The target was a DUF3055 family protein from Radiobacillus, or possibly one domain of it: MEANEMGKSFLEDKHIQIPARKVSFKGKYYRYDLLVVEEKEEDGNRIVLDLNGNRFTHMKLEDVEKEGFLEHALQLTEIEAEDIKPFLREILS

The starting nanobody, numbered sequentially along its chain, was: QVQLVETGGGLVQPGGSLRLSCTASGFTYKIFMSTWYRQAPGKQRELVAVIDFDDGDVNYTDSVRGRFTISRDNTKNMVYLQMNSLKPEDTAVYYCNVNRSSSWGQGTQVTVSS

Structure prediction before any mutation:
Amino acid sequence: MEANEMGKSFLEDKHIQIPARKVSFKGKYYRYDLLVVEEKEEDGNRIVLDLNGNRFTHMKLEDVEKEGFLEHALQLTEIEAEDIKPFLREILS
Amino acid sequence: QVQLVETGGGLVQPGGSLRLSCTASGFTYKIFMSTWYRQAPGKQRELVAVIDFDDGDVNYTDSVRGRFTISRDNTKNMVYLQMNSLKPEDTAVYYCNVNRSSSWGQGTQVTVSS
Repeated sequence: MEANEMGKSFLEDKHIQIPARKVSFKGKYYRYDLLVVEEKEEDGNRIVLDLNGNRFTHMKLEDVEKEGFLEHALQLTEIEAEDIKPFLREILS
Repeated sequence: QVQLVETGGGLVQPGGSLRLSCTASGFTYKIFMSTWYRQAPGKQRELVAVIDFDDGDVNYTDSVRGRFTISRDNTKNMVYLQMNSLKPEDTAVYYCNVNRSSSWGQGTQVTVSS
């Protein structure tokens, strides 16, 4: 049992390739830089990484319209959330 | 962790000018954008100016457009705010930020008083 000789083992160790979109756009004042990773476990679910704010969340298209979701999940102001919504609608559709 | 140092504030008469400087360090990847904010006593911090570090495009809030100029020095990772035609309503502590960081410096006080 070689995995336990030093007291550590992986619960899972898979090498995967996963599709992603890297997008940049401008809102009213700020620029936004996102990495959107497709996650095929659930229909339409993605991992959205905010490269500027160093935050990420799992989300689907319907989450974009939930009041307060983007603000909470990505720690955005209301202005920032309104900037991102039109682009996320396109990206997640 | 990002560290931000603002300098250049001071006391000035209405119509005067000041130039603020910001140095940033401790960031883990490149600067995409930088911002200046200000906060008067008892008020919320408000946006003043934004600069895109790739193409140099700038934006301003309406209250400062035409009077303030944001600029950058990519070789020194410095950001500047040239403030002209200053008004008493510009009195505030001024803060810079990079990449919408959650870290803040101590700011620099600007006081415009007749």

All the structures and binding effects that follow came from computation, and none was measured.

The first mutant combined Y29P in CDR1 with S102R in CDR3. The tyrosine had grazed target L51 and N54, and the serine target R55. Predicted affinity was essentially unchanged, so the starting design remained the incumbent. The proline made no lasting contact, while the arginine lay against target Q75 but near the positive R55, perhaps offsetting any benefit.

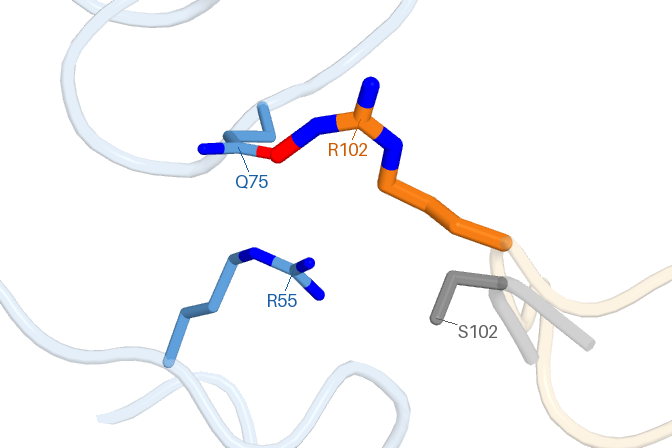
S102R beside target R55 and Q75, with the old side chain gray, the new one orange and target residues blue. These views use one predicted model apiece and draw its polar contacts as dashes; only those that persist from model to model count as bonds in the text.

Next came M33H in CDR1 and N99H in CDR3. The methionine had rested against target Y30 and R31, and the asparagine against target N52. Predicted affinity was far lower. The complex could not be modelled with confidence, leaving no contacts to explain the loss.

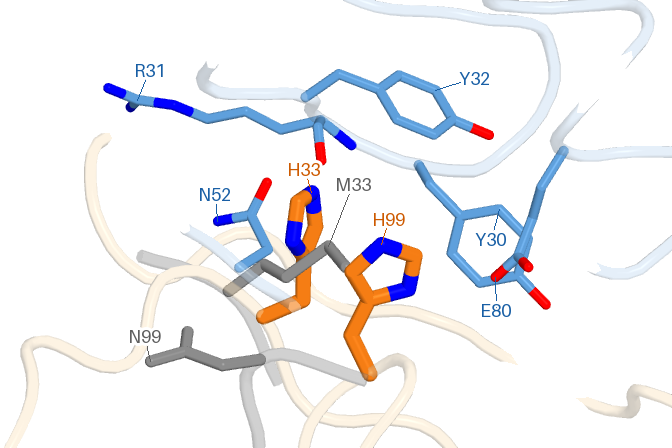
N99H and M33H with target Y30, R31, Y32, N52 and E80.

F32Y and S101L changed a CDR1 phenylalanine lying on target R31 and D33, and a CDR3 serine with no regular partner. This mutant had higher predicted affinity and became the incumbent. The tyrosine kept those contacts, the leucine brushed target N52 and N54, and binder M33 reached N52. A slightly fuller fit around N52 may have helped, though neither mutation was tested alone.

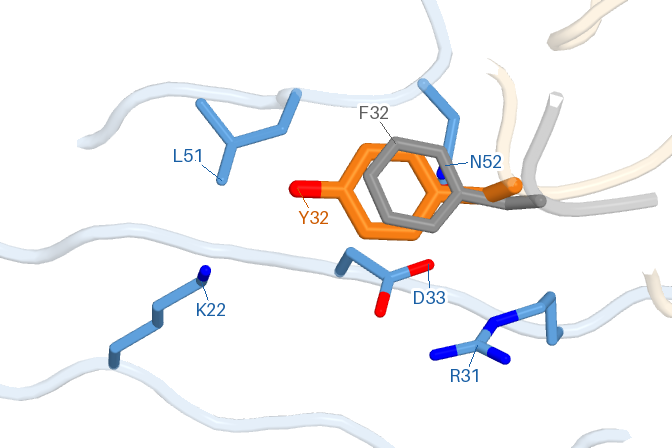
F32Y with target K22, R31, D33, L51 and N52.

D52E lengthened a CDR2 aspartate that formed salt bridges with target K26 and R31, while S102D replaced the serine skimming target R55. The pair gave lower predicted affinity. The glutamate kept the bridge to K26 but lost the one to R31, and the new aspartate still only skimmed R55. Side-chain length seemed to matter as well as charge.

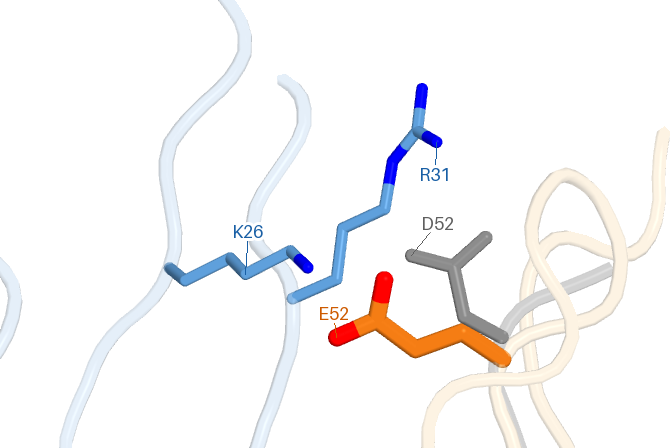
D52E with target K26 and R31.

M33Q and S102Q put glutamines in place of the methionine touching target Y30, R31 and N52 and the serine near target R55. Predicted affinity came out higher, and both were carried forward. Binder Q33 still lay against Y30 and R31, but added hydrogen bonds to the R31 backbone and to N52. Binder Q102 hydrogen-bonded to the backbone of target Q75. Long, neutral amides apparently reached polar groups that the old residues had left unused.

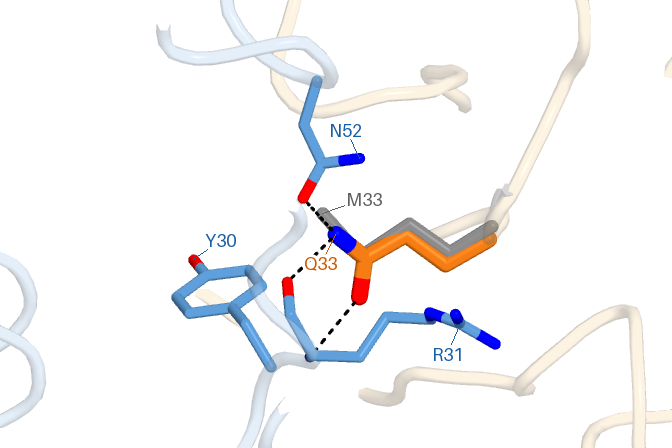
M33Q with target Y30, R31 and N52.

Y32D and Q102N replaced the ring now covering target R31, D33 and L51, and the glutamine bonded to the target's Q75 backbone. The result was lower predicted affinity. The asparagine still bonded to Q75. The aspartate bonded to target N52 but sat near the negative D33, and binder Q33 lost its own N52 bond. Trading a ring for charge repulsion was a plausible cause.

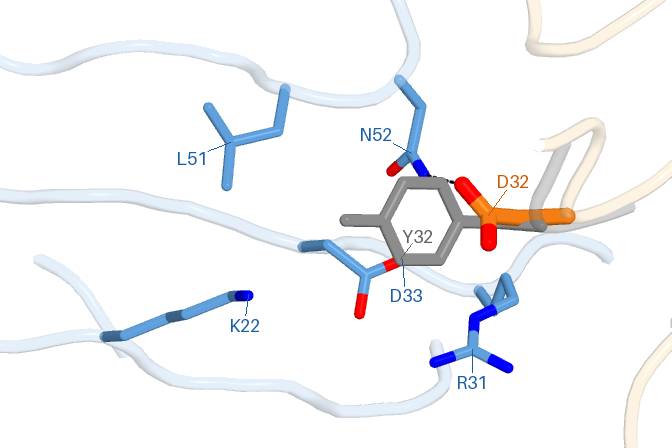
Y32D with target K22, R31, D33, L51 and N52.

Q33N shortened the glutamine bonded to target R31 and N52, and N99D charged the asparagine resting on N52. Predicted affinity ended up far lower. No reliable binding arrangement emerged, so the effect of these modest chemical changes went unexplained.

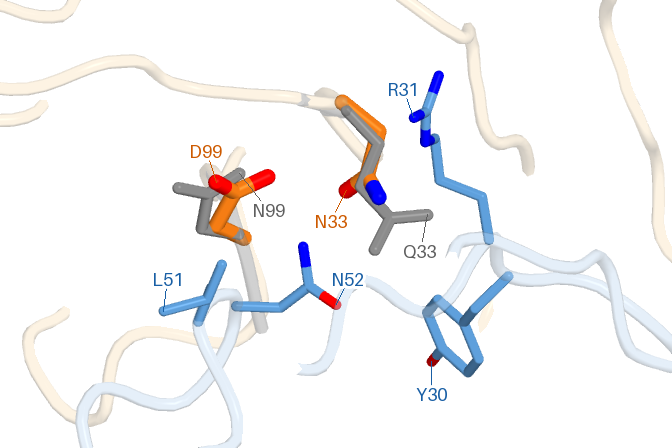
Q33N and N99D with target Y30, R31, L51 and N52.

D55M and N99L put hydrophobic side chains where a CDR2 aspartate had paired with target K26 and the asparagine had met target N52. This too gave far lower predicted affinity. The leucine still touched N52, but the methionine only grazed target R31. Binder D52 also lost its K26 bridge, and binder Q33 its N52 bond, suggesting that the disruption spread to neighbors.

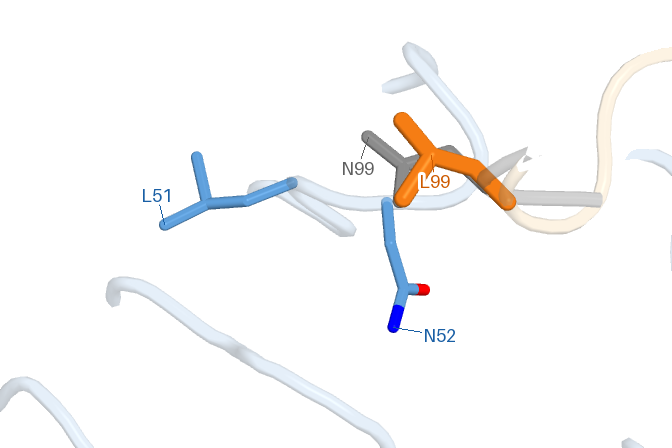
N99L with target L51 and N52.

Y32H and T35G were both in CDR1, where the tyrosine had covered target R31, D33 and L51 and the threonine had touched target Y30. Predicted affinity was lower. The histidine met only target N52, the glycine held no contact, and the bond from binder Q33 to N52 disappeared. The smaller residues probably left this surface less well covered.

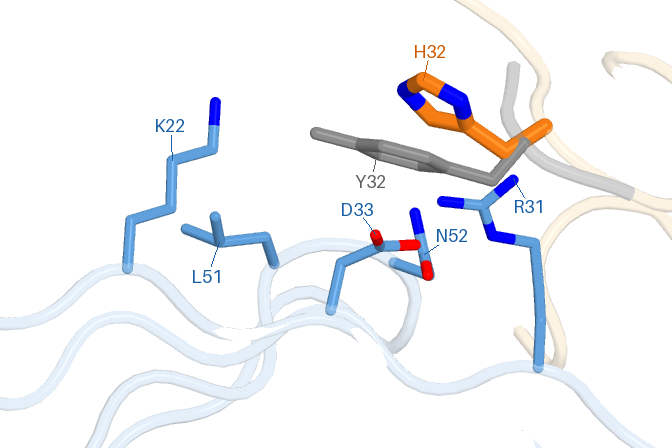
Y32H with target K22, R31, D33, L51 and N52.

Y32E replaced the same tyrosine, and D57H replaced another CDR2 aspartate paired with target K26. Together they gave far lower predicted affinity. The glutamate touched target R31 and bonded to N52, but approached the like-charged D33, while the histidine hardly reached K26. Binder Q33 again lost its N52 bond. As with aspartate, an acid at binder position 32 looked poorly suited.

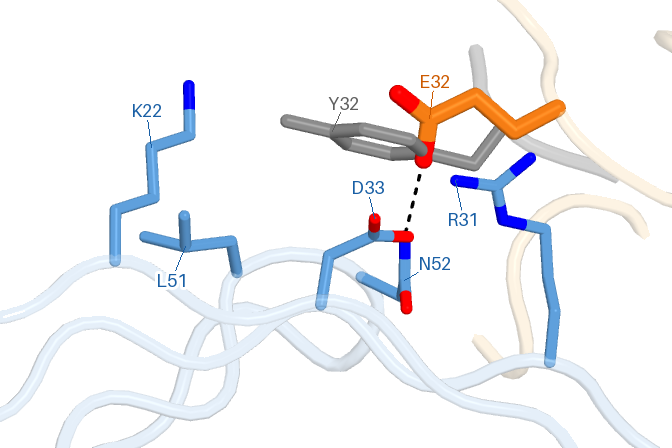
Y32E with target K22, R31, D33, L51 and N52.

Y32K tried the opposite charge there, alongside R100N in CDR3. The arginine had lain against target Y30 and Y32 and formed salt bridges with target D50 and E80. Predicted affinity was again far lower. The lysine touched target N52 and R31, whose charge it shared. The asparagine kept Y30 and hydrogen-bonded to E80, but both bridges were gone. With target R31 and D33 side by side, either charge at binder position 32 seemed liable to meet repulsion.

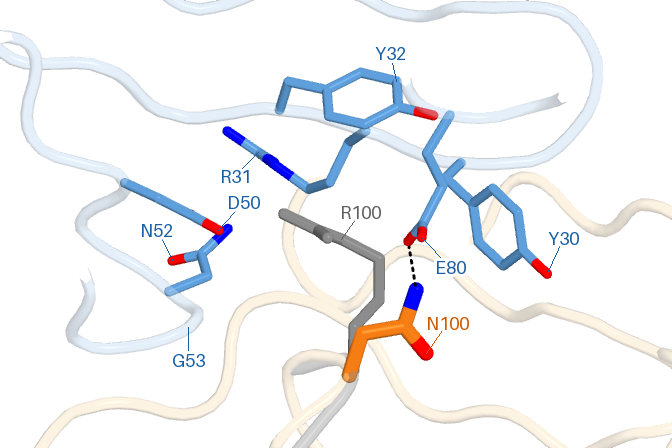
R100N with target Y30, R31, Y32, D50, N52, G53 and E80.

D52E returned with N99G, altering the aspartate between target K26 and R31 and the asparagine against target N52. This mutant's predicted affinity was far lower. The glutamate now bridged to R31 but not K26, the glycine scarcely met N52, and binder Q33 lost its bond there. In both of its appearances, glutamate served just one of the aspartate's partners, which may have contributed.

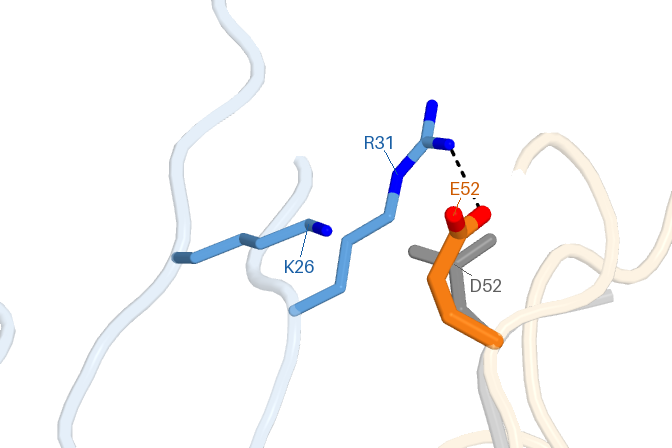
D52E with target K26 and R31.

T35R and L101I replaced the threonine on target Y30 and the leucine brushing target N52. Far lower predicted affinity followed. The arginine touched Y30 and gained a salt bridge to target E80, while the isoleucine had no stable contact. However, binder Y37 lost its hydrogen bond to Y30, and binder Q33 lost hold of Y30 and N52. The long arginine may have crowded its neighbors, costing more than its bridge returned.

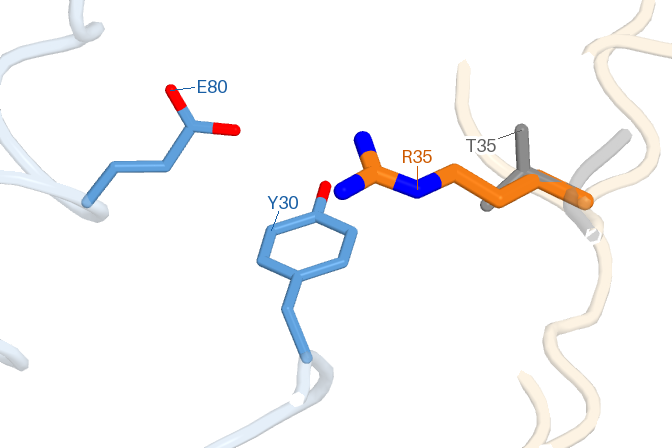
T35R with target Y30 and E80.

Y32F removed the hydroxyl from the ring over target R31, D33 and L51, while R100N again replaced the arginine bridging to target D50 and E80. Predicted affinity was far lower than the incumbent's. The phenylalanine touched target R31 and N52. The asparagine touched target Y30 and bonded to R55 through a backbone group, but missed target Y32 and both acids. Since both R100N mutants fared similarly, a short side chain probably left this site underfilled.

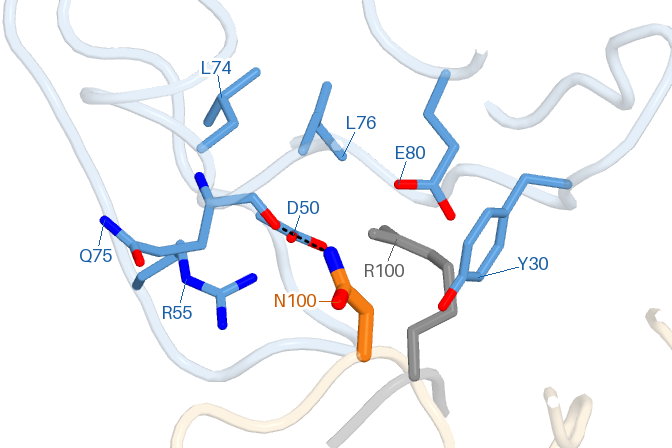
R100N with target Y30, D50, R55, L74, Q75, L76 and E80.

N99L and Q102E changed the CDR3 amides that met target N52 and the backbone of target Q75. Here predicted affinity was lower. The leucine stayed on N52, but the glutamate lost the backbone bond, perhaps because a carboxylate cannot donate one. Binder Q33 also lost its N52 bond, and binder R100 slipped off target Y30 and Y32.

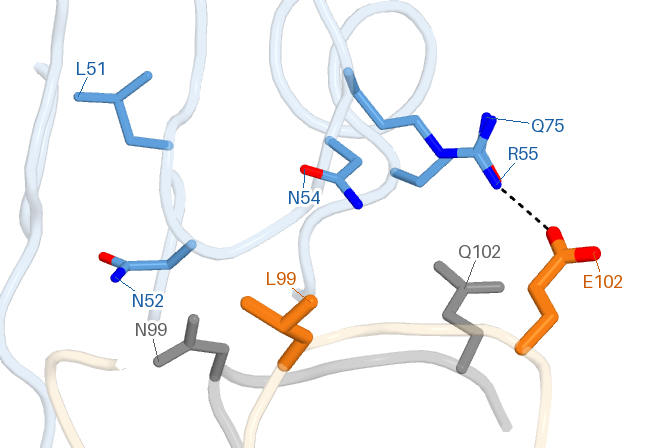
N99L and Q102E with target L51, N52, N54, R55 and Q75.

D55S and N99H replaced an aspartate paired with target K26 and the asparagine on target N52. The mutant showed far lower predicted affinity. The histidine made backbone hydrogen bonds with target L51, N52 and G53, yet binder Q33 lost its N52 bond. The serine only grazed K26, and binder D52 lost its bridge there too. The new bonds apparently could not repay the broken ones.

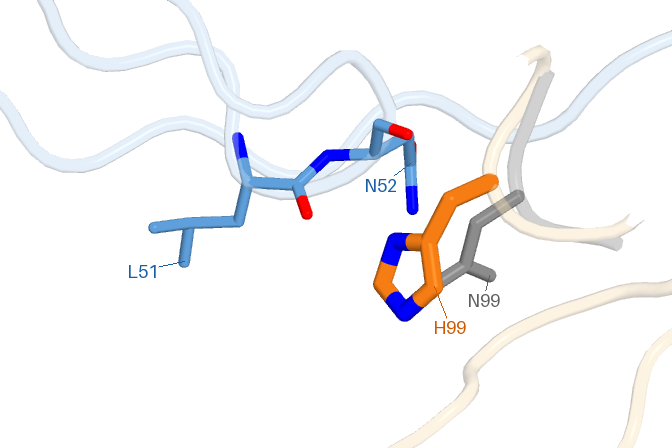
N99H with target L51 and N52.

T35P and R100Y replaced the threonine on target Y30 and the arginine that lay on target Y30 and Y32 and bridged to D50 and E80. Predicted affinity was higher, making this the incumbent. The proline kept the Y30 contact. The tyrosine nestled among target Y30, Y32, D50, N52, G53 and L76, hydrogen-bonding to D50 and pairing backbones with N52. Its broader fit may have compensated for the lost salt bridges, and the rigid proline may have steadied CDR1.

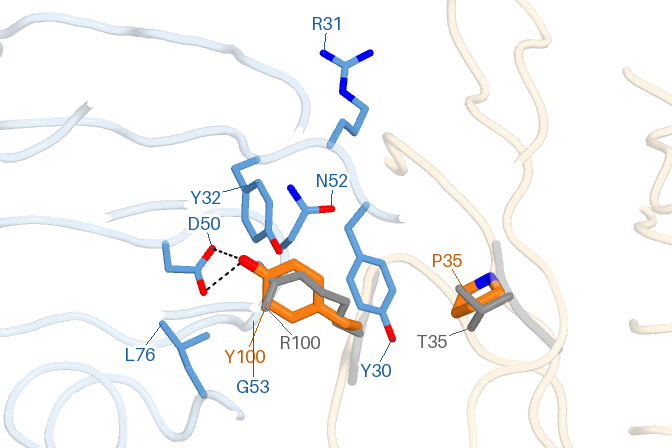
R100Y and T35P with target Y30, R31, Y32, D50, N52, G53 and L76.

D57L removed a salt bridge to target K26, and Y100R reversed the tyrosine just fitted between target Y30 and L76. Predicted affinity stayed about level, and the incumbent was kept. The leucine made only glancing contact with K26. The arginine regained its bridges to target D50 and E80 and kept the backbone bond with N52. This suggested that binder D57 was dispensable, and that tyrosine alone might not explain the preceding gain.

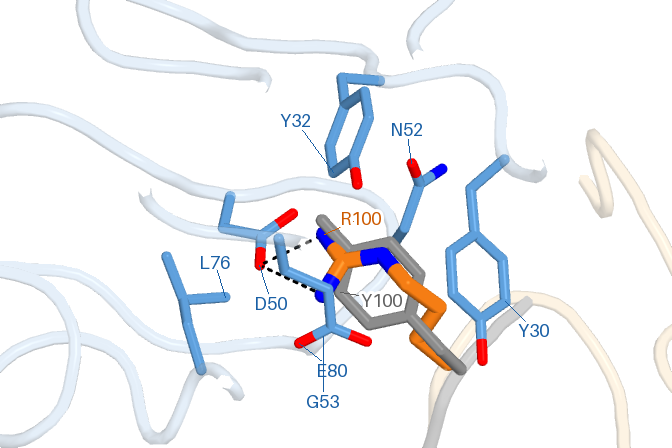
Y100R with target Y30, Y32, D50, N52, G53, L76 and E80.

Q33A accompanied the same Y100R reversal, trimming the glutamine that touched target Y30 and bonded to R31 and N52. This time predicted affinity was lower. The arginine made the same contacts as in the previous mutant, whereas the alanine touched only R31. The glutamine's missing hydrogen bonds were therefore the likelier cause.

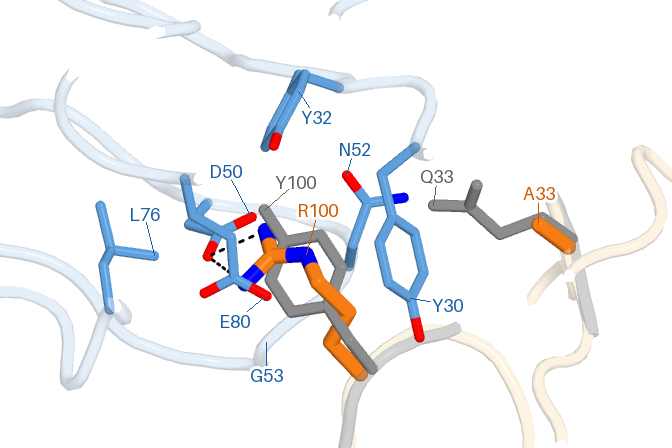
Y100R and Q33A with target Y30, Y32, D50, N52, G53, L76 and E80.

The best design overall carried F32Y, M33Q, T35P, R100Y, S101L and S102Q. Its interface was modelled confidently, and its predicted affinity was far higher than the starting design's. Its sequence was: QVQLVETGGGLVQPGGSLRLSCTASGFTYKIYQSPWYRQAPGKQRELVAVIDFDDGDVNYTDSVRGRFTISRDNTKNMVYLQMNSLKPEDTAVYYCNVNYLQSWGQGTQVTVSS

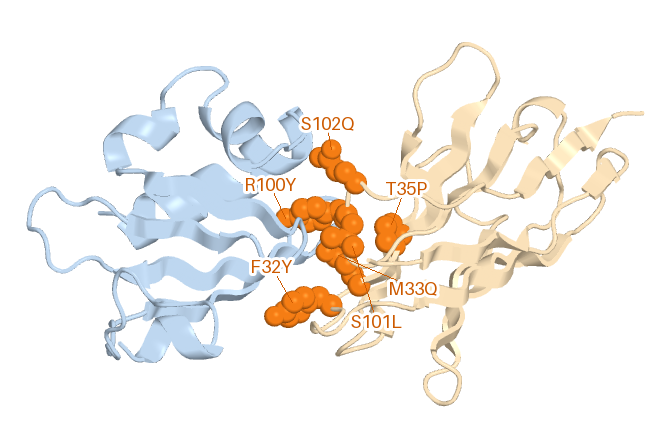
The final complex, with the target pale blue, the binder pale orange and side chains that differ from the start shown as orange spheres.

For this target, the predictions favored an uncharged aromatic, preferably tyrosine, at binder position 32 over target R31 and D33, and glutamine at binder 33 bonding to target N52 and the R31 backbone. At binder 100 they favored a large side chain, tyrosine or arginine, reaching target Y30, Y32 and D50. Binder 35 suited a compact proline or threonine against target Y30, alongside binder Y37, L47 and V50, which were never varied.

Around that center, the predictions favored aspartates at binder 52, 54 and 55 facing target K26 and R31, though 54 went untested and 57 appeared more forgiving. They also favored glutamine at binder 102 for the target's Q75 backbone, and asparagine at binder 99, since every mutant replacing it had lower predicted affinity. Because mutations came in pairs, these preferences remained inferences. The changes to avoid appeared to be a charge at binder 32, a long side chain at 35, a short one at 100, and any new contact gained by breaking the hydrogen bond from binder Q33 to target N52.